Target, a Tetrasphaera protein containing a mycothiol-dependent maleylpyruvate isomerase metal-binding domain: MTAFAQTERDQLCDEFLVVGPDAPTLCEGWTTSHLATHLVVRDGRPDLIVGPMLPIVGGYAKNAVRAIRKQPWPDLVEAVRTGPPIYSPTALGPIDELVNLIEFFIHHEDVRRAAPQWEPRELPRAEEQAIWTALTRASRLMFRRSRVGVELISPYGRNRAKPVTPQGDVALDGLPSELVLAAYGRRAHARIEEVGSADAISALWASKLGLA

Starting design, a 94-residue minibinder with four helices: DEEFEAFFEGLADEFLAGLRERNRAANAGGLSPAERLRRITLQASFLLYLYLRMKYPGAETEDHIARVIEENPEESQAVYDYLFDRVQDVYDEL

A model of the two together, with the target as the first chain:
């Protein structure tokens, strides 16, 4: 795990302890308890997520997830903080920026921005660069179903996520951290500028975007 | 579609390359057959989870992933079997 992914994990866990297990998140239907449980399962027991098709009894999988969530809150938070064993699939370095940094950054903001009052964090330049790299790697896939062209613009560069179409073109301008929130379905809680005709902007966000 | 499959295949290749290095560094050749199977299962399960989450919009929660599998059982099984075999090959190299 990169230093930034670990920092986001640590800071998310600090926030979990501040807000408690019953606070809202931007993940619809999930409290902080549900989110923390998801992260522990994702890290160490992904077989419990896909269990219906594995030779694992479904009742066992549901019971195991429930047992994880029923731990005392500090213990559940510590399990998120310490992360997986080194042999776990999520501890593998080559995909860490695309999978782990984005996962923990977004979910950290899912807790922070669900509060009635919040402000964007100031991230290190190197972290914004890492988020930019991950976002631009996935951008063509993410925006492939957009009805309009999409260009991502940040202080770290420009990326053509979808070629211009007859229906128009939209530029999304902001920090990589804000752009990735918008791209992953958190548009209402992202601080970005949308540049294009009203019709093109409406068409973009009416499109079914991937990875969200 | 072909663009998604190519993207995911590249991601899976990176995952497996990292797994090879991790296994070599951790001297994973001494694992019991049961521990080996457990690790292959976990790693293939994670890759299937990523595949489904990336392919199916809104497949973020465990309940959504379960529904996607129930609605697409043949695809889910075929992708899992493929990923399982690919992960197993990494352990067979030890």

The site was mostly helical and had two hydrophobic stretches. Target Pro46, Ile49, Val50 and Met53 faced binder helices 2 to 4, while the target segment from Ile86 to Val99 faced helices 1 and 2. Polar target residues, including His38, Asp47, Glu103, Arg137 and Arg186, lay around them. All structures and binding effects described here were computed, not measured.

## Candidate 1: L11I/R22H

Per the model, L11I/R22H left binding about level with the starting design, the first incumbent. In helix 1, Ile11 kept leucine's contact with target Ile95 but lost Leu98. Arg22 had hydrogen-bonded to the target backbone at Ile86 and Ala91, whereas the shorter His22 found no lasting partner. These losses apparently cost little, perhaps offset by binder Glu14 meeting target Ile95. Neither mutation was kept.

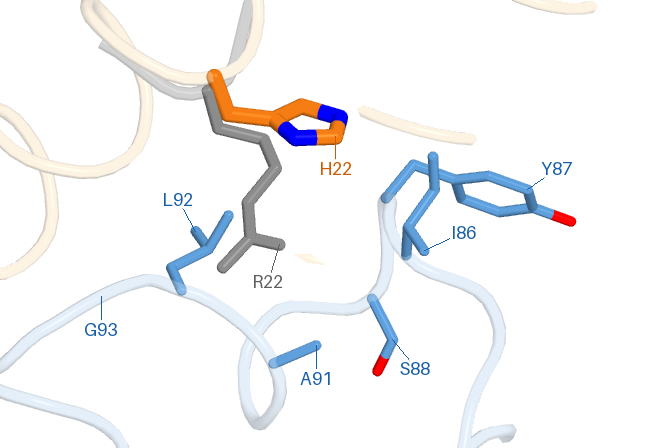
R22H near target Ile86, Ala91 and Leu92, with the old side chain gray, the new one orange and target residues blue. The close-ups each come from a single predicted structure, whose polar contacts are dashed; the text counts only contacts that most of the models share.

## Candidate 2: G18A/E60I

With G18A/E60I introduced, predicted affinity rose. Gly18 in helix 1 had only grazed target Leu92, but alanine's methyl group rested against both Leu92 and Pro94. Alanine also favors a helix more than glycine does. In the binder loop, Ile60 gave up a salt bridge to target Arg186 while removing a negative charge near target Asp110. Ala18 looked the likelier contributor, though it was not tested alone. This became the incumbent.

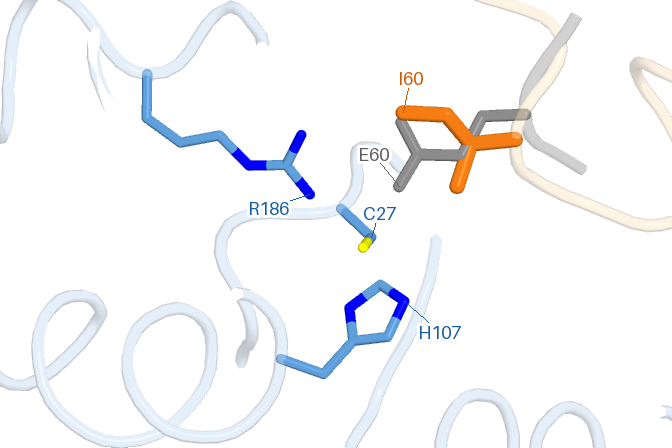
E60I with target Cys27, His107 and Arg186.

## Candidate 3: L19R/Q77E

The L19R/Q77E change hurt modelled binding and was dropped. Leu19 had been marginal to the interface, while Arg19 reached the target backbone at Pro89 and Ala91 and formed a salt bridge with Asp96. However, the binder shifted, and its Phe15 lost target Pro89, Leu92 and Ile95. In helix 4, Glu77 also loosened the contact with target Met53. The new polar bonds probably did not repay the lost hydrophobic packing.

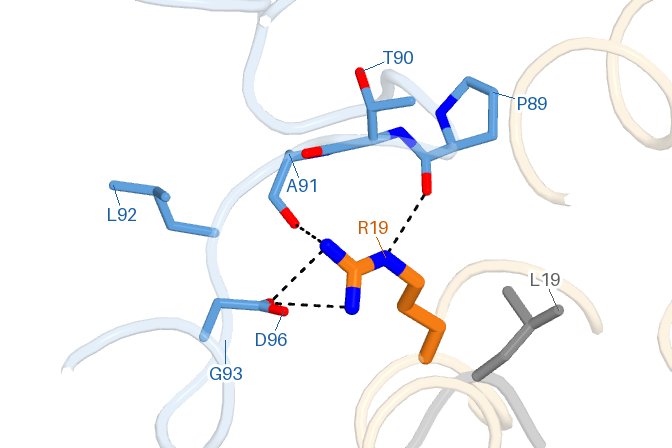
L19R with target Pro89, Ala91 and Asp96.

## Candidate 4: F4N/F46V

Computed binding after F4N/F46V fell far below the incumbent's. Phe4 had lain against target Leu141, and Phe46 in helix 2 had spanned target Pro46, Pro89, Thr90 and Ile95. The mutant could not be placed reliably, so its contacts were unknown. Removing two aromatic rings, one linking both hydrophobic stretches, plausibly left too little to anchor it.

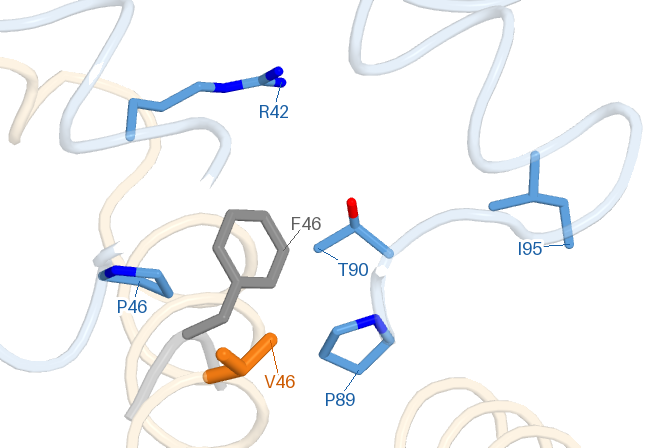
F46V with target Pro46, Pro89, Thr90 and Ile95.

## Candidate 5: R53V/I69F

With R53V/I69F in place, predicted affinity fell. Arg53 in helix 2 had formed a salt bridge with target Glu103, despite the like charge of Arg42 nearby, and valine made no stable contact. In helix 3, Ile69 had touched target Val50 and Met53, but the bulkier Phe69 held only Met53. Either loss could have accounted for the decline.

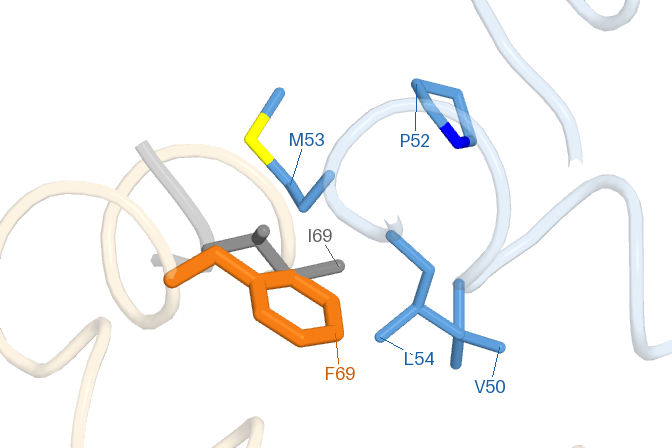
I69F with target Val50, Pro52 and Met53.

## Candidate 6: S45D/E62N

The S45D/E62N pair badly hurt predicted binding. Asp45 in helix 2 kept serine's contacts with target Pro46 and Asp47 and added Val50, but it put a carboxylate beside Asp47, where repulsion and partial burial were probably costly. In helix 3, Asn62 stayed against target Ile49 but lost glutamate's hydrogen bond to target His38.

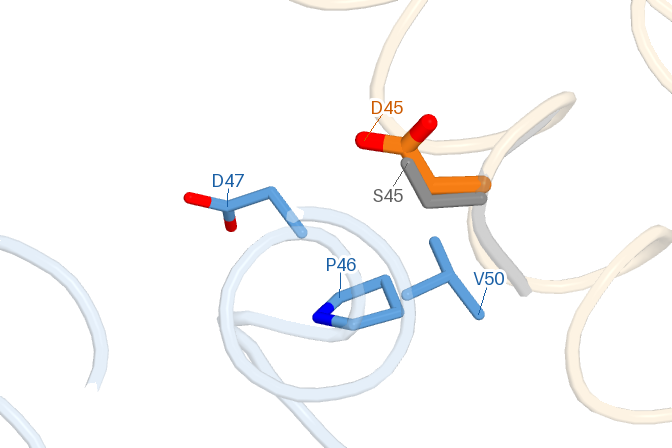
S45D with target Pro46, Asp47 and Val50.

## Candidate 7: F46R/I65E

According to the model, F46R/I65E sent binding sharply downward. Of the phenylalanine's target partners, Arg46 retained only Pro46, and binder Phe4 and Phe15 lost contacts too. Glu65 in helix 3 still met target Ile49, as isoleucine had. Both mutations placed charges against nonpolar surface, which would offer little compensation for stripping away their water.

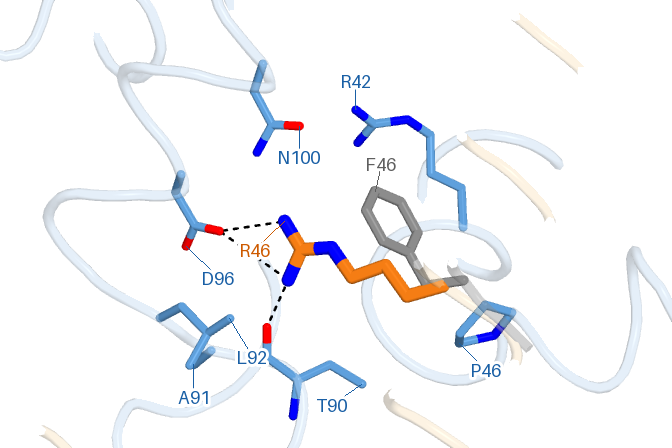
F46R with target Arg42, Pro46 and Thr90.

## Candidate 8: E3K/I69S

With E3K/I69S, computed affinity declined. Glu3, near the binder's N-terminus, had contacted target Arg144, whereas Lys3 only brushed Leu141 and brought positive charge to an arginine-rich area. Ser69 lost target Val50 and Met53, presumably being too small and polar to cover them as isoleucine had.

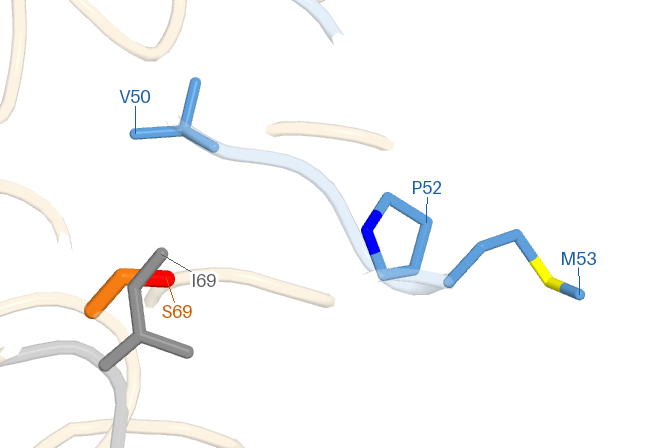
I69S with target Val50, Pro52 and Met53.

## Candidate 9: L42W/E62H

The L42W/E62H change was very damaging to modelled binding. Leu42 in helix 2 had sat against target Pro46, Asp47 and Tyr87, and tryptophan added hydrogen bonds to Asp47 and the Gly44 backbone. His62 touched target His38 but lacked glutamate's hydrogen bond. Binder Phe15, Ala18 and Arg22 each lost an interaction as well, suggesting that accommodating the large indole came at the expense of helix 1.

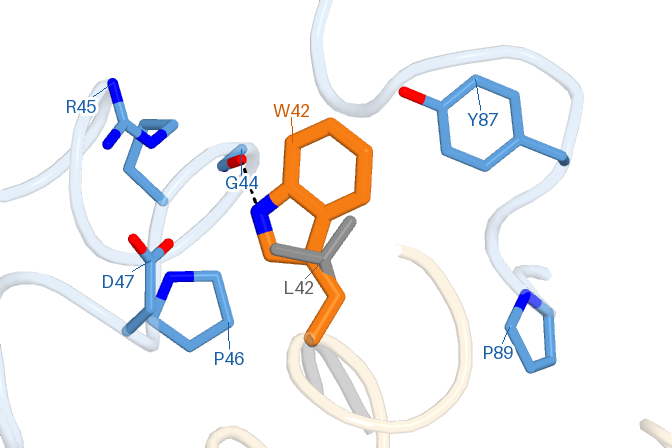
L42W with target Gly44, Pro46, Asp47 and Tyr87.

## Candidate 10: R53Y/I69V

Relative to the incumbent, predicted binding moved downward after R53Y/I69V. Tyr53 exchanged the salt bridge to target Glu103 for glancing contacts with Tyr184 and Leu211. Val69, just one carbon smaller than isoleucine, lost target Val50 and Met53 and only skimmed Pro52. Hydrophobic character seemed insufficient there without the reach.

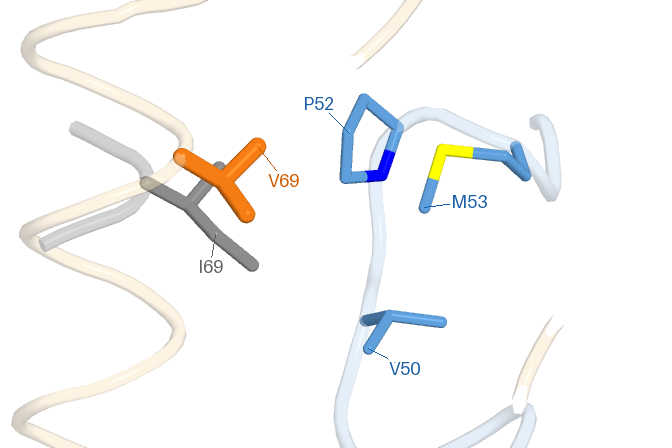
I69V with target Val50, Pro52 and Met53.

## Candidate 11: Q43I/F46M

With Q43I/F46M introduced, modelled affinity dropped steeply. Ile43 in helix 2 still touched target Pro89 but could not reproduce glutamine's hydrogen bond to the Tyr87 backbone. Met46 kept target Pro46 and Thr90 and gained Arg42, yet lost Pro89 and Ile95. A flexible chain may have been a poor substitute for the ring, although the missing hydrogen bond could also have mattered.

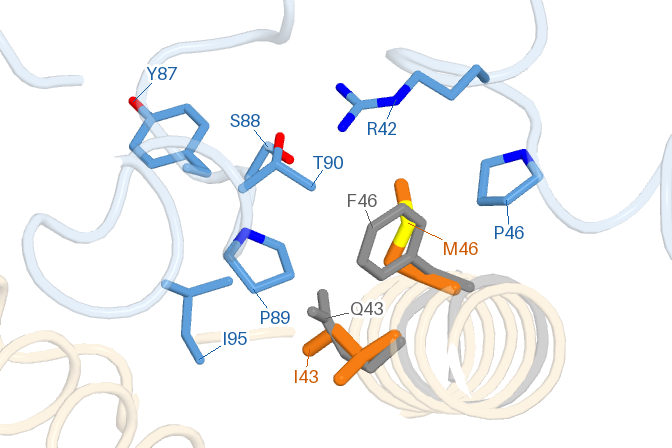
F46M and Q43I with target Pro46, Tyr87, Pro89 and Thr90.

## Candidate 12: E14P/R22N

The E14P/R22N change weakened predicted binding. Pro14 touched target Leu98 but gave up the salt bridge to Arg137. Asn22 kept target Leu92 while losing arginine's backbone hydrogen bonds to Ile86, Tyr87 and Ser88. Since candidate 1 had tolerated losing Arg22, proline distorting helix 1 was the stronger suspect, consistent with contacts lost by binder Asp1, Phe4 and Phe7.

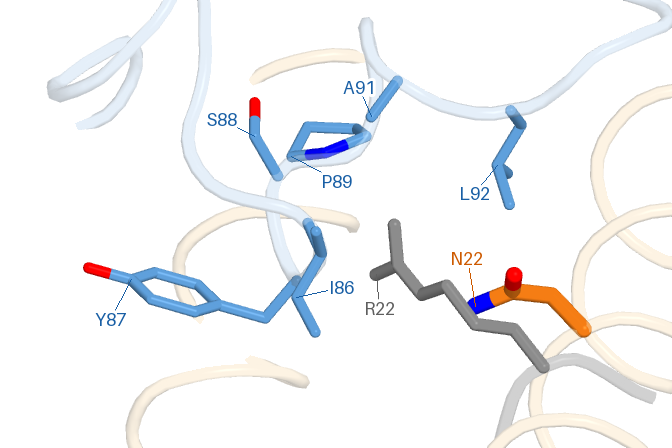
R22N with target Ile86, Tyr87, Ser88 and Leu92.

## Candidate 13: R38F/E62D

Per the model, binding moved upward after R38F/E62D. Arg38 in helix 2 had hydrogen-bonded to target Tyr87, and Phe38 instead laid its ring against Tyr87 and Arg45. Asp62 preserved the hydrogen bond to target His38 and the Ile49 contact while adding Trp30. Unlike asparagine and histidine, both acids held that bond, suggesting that a carboxylate suited this spot. The contributions could not be separated, and both mutations entered the incumbent.

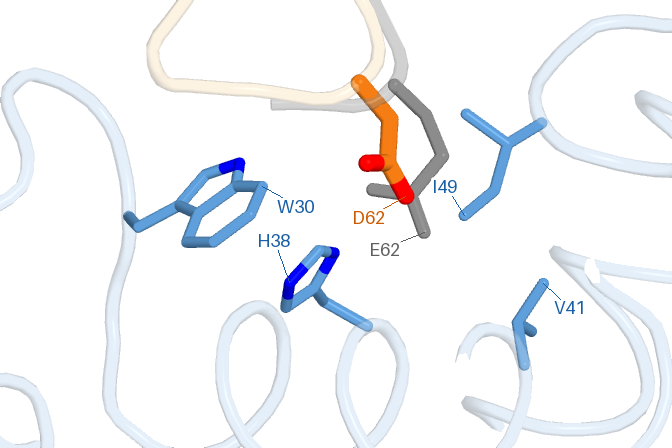
E62D with target Trp30, His38 and Ile49.

## Candidate 14: E3A/K55Y

With E3A/K55Y, predicted affinity fell below the new incumbent's. Ala3 lost glutamate's faint contacts with target Arg140 and Leu141. Lys55 in helix 2 had hardly reached target Arg144 and Arg145, whereas Tyr55 made a backbone hydrogen bond to Arg145. The contacts did not readily explain the result, though losing an acid near these arginines may have contributed.

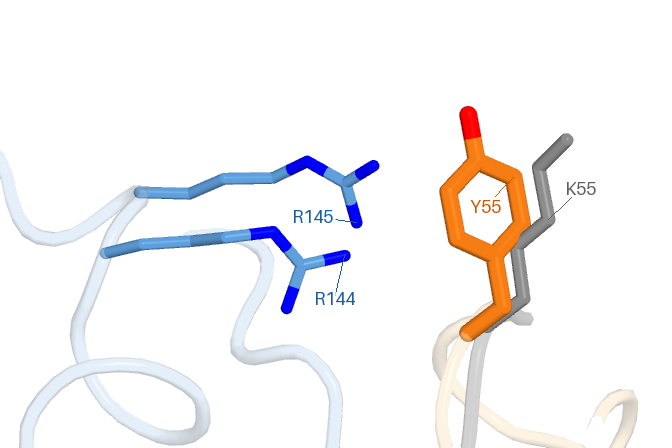
K55Y with target Arg144 and Arg145.

## Candidate 15: F15M/Y80I

The F15M/Y80I pair hurt computed binding. Phe15 in helix 1 had nestled among target Pro89, Leu92 and Ile95, but methionine only grazed the first two. In helix 4, Ile80 retained little of tyrosine's contact with target Met53. Both replacements apparently covered less surface than the rings had.

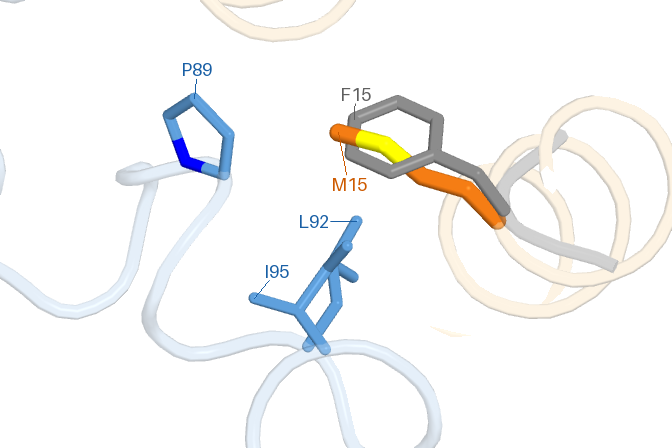
F15M with target Pro89, Leu92 and Ile95.

## Candidate 16: A26L/I60E

Modelled binding after A26L/I60E moved above the incumbent's. Ala26 in helix 1 had lacked a consistent partner, and the longer leucine reached target Ile86. Ile60 had only brushed target Trp30, and reverting it to glutamate restored the Arg186 salt bridge, along with the proximity to Asp110. This hinted that Ile60 had been a passenger in candidate 2, without proving it. Both mutations were carried forward.

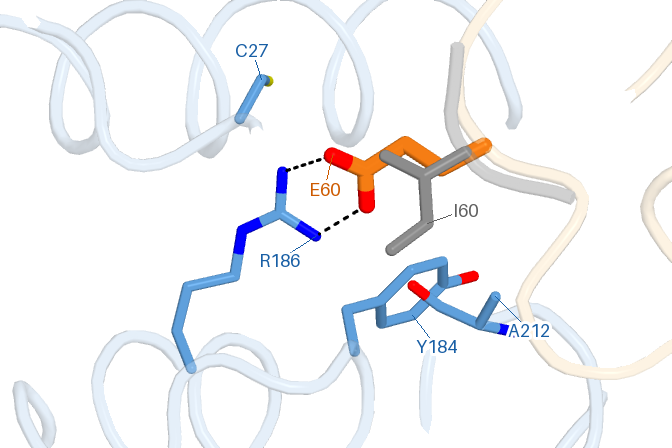
I60E with target Cys27, Tyr184 and Arg186.

## Candidate 17: E3L/L11F

With E3L/L11F introduced, computed affinity decreased. In this incumbent, Glu3 formed a salt bridge with target Arg140, which leucine could not maintain. Leu11 no longer had a regular partner, and Phe11 reached target Ile95 and Val99, although binder Ala18 lost target Pro94. The added packing apparently did not cover the losses.

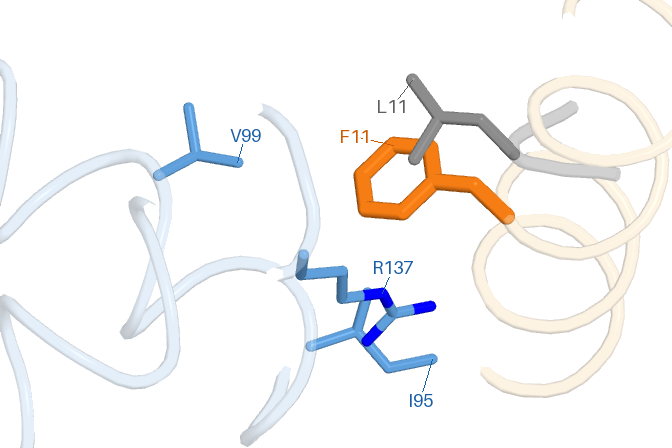
L11F with target Ile95, Val99 and Arg137.

## Candidate 18: L11F/Y91M

The L11F/Y91M change was about neutral for predicted binding, so the incumbent stayed. Phe11 again reached target Ile95 and Val99, while binder position 91 in helix 4 made no lasting contact as either residue. Phe11 therefore seemed to add little, which pointed to the loss of Glu3 as the likelier problem in candidate 17.

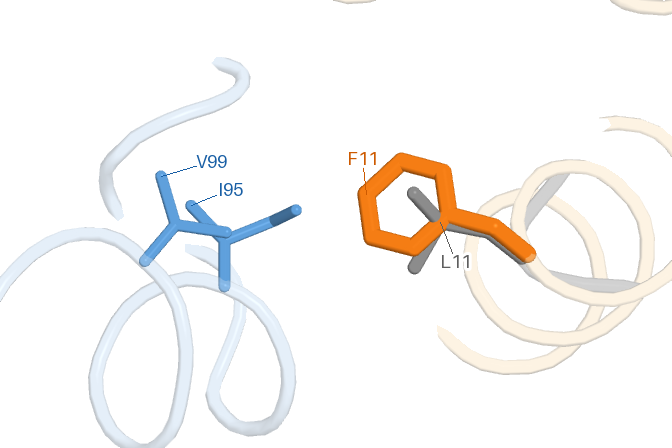
L11F with target Ile95 and Val99.

## The resulting design and what the predictions favored

The best design was candidate 16, which carried G18A/A26L/R38F/E62D and had a confidently modelled interface. Its predicted binding was far better than the starting design's.

Final sequence: DEEFEAFFEGLADEFLAALRERNRALNAGGLSPAERLFRITLQASFLLYLYLRMKYPGAETDDHIARVIEENPEESQAVYDYLFDRVQDVYDEL

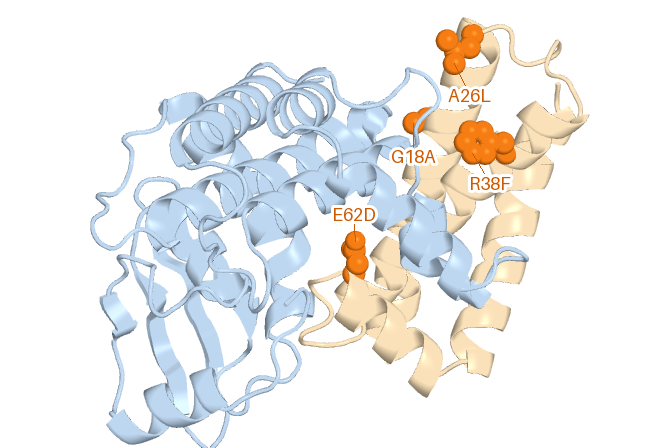
The whole final complex, with the target pale blue, the binder pale orange and side chains that differ from the start as orange spheres.

Mutations came in pairs, so preferences at single positions remained inferences. The predictions favored a hydrophobic center, with aromatic Phe46 between target Pro46 and Pro89, Phe15 against target Pro89, Leu92 and Ile95, and Ile69 and Tyr80 over target Met53. Every candidate that replaced Phe46 fared far worse. Around this center, they favored nonpolar additions: a small Ala18 by target Leu92 and Pro94, Leu26 by target Ile86, and Phe38 by target Arg45.

The favored polar residues each had a partner. Binder acids at 3, 14 and 60 faced target Arg140, Arg137 and Arg186 respectively, Asp62 bonded to target His38, Arg53 paired with target Glu103, and Gln43 held the target's Tyr87 backbone.

The predictions argued against charge at binder positions 46 and 65, an acid at 45, proline within helix 1, and either shrinking or enlarging Ile69. They also disfavored large residues such as Arg19 and Trp42, whose new hydrogen bonds came with a loss of existing hydrophobic packing.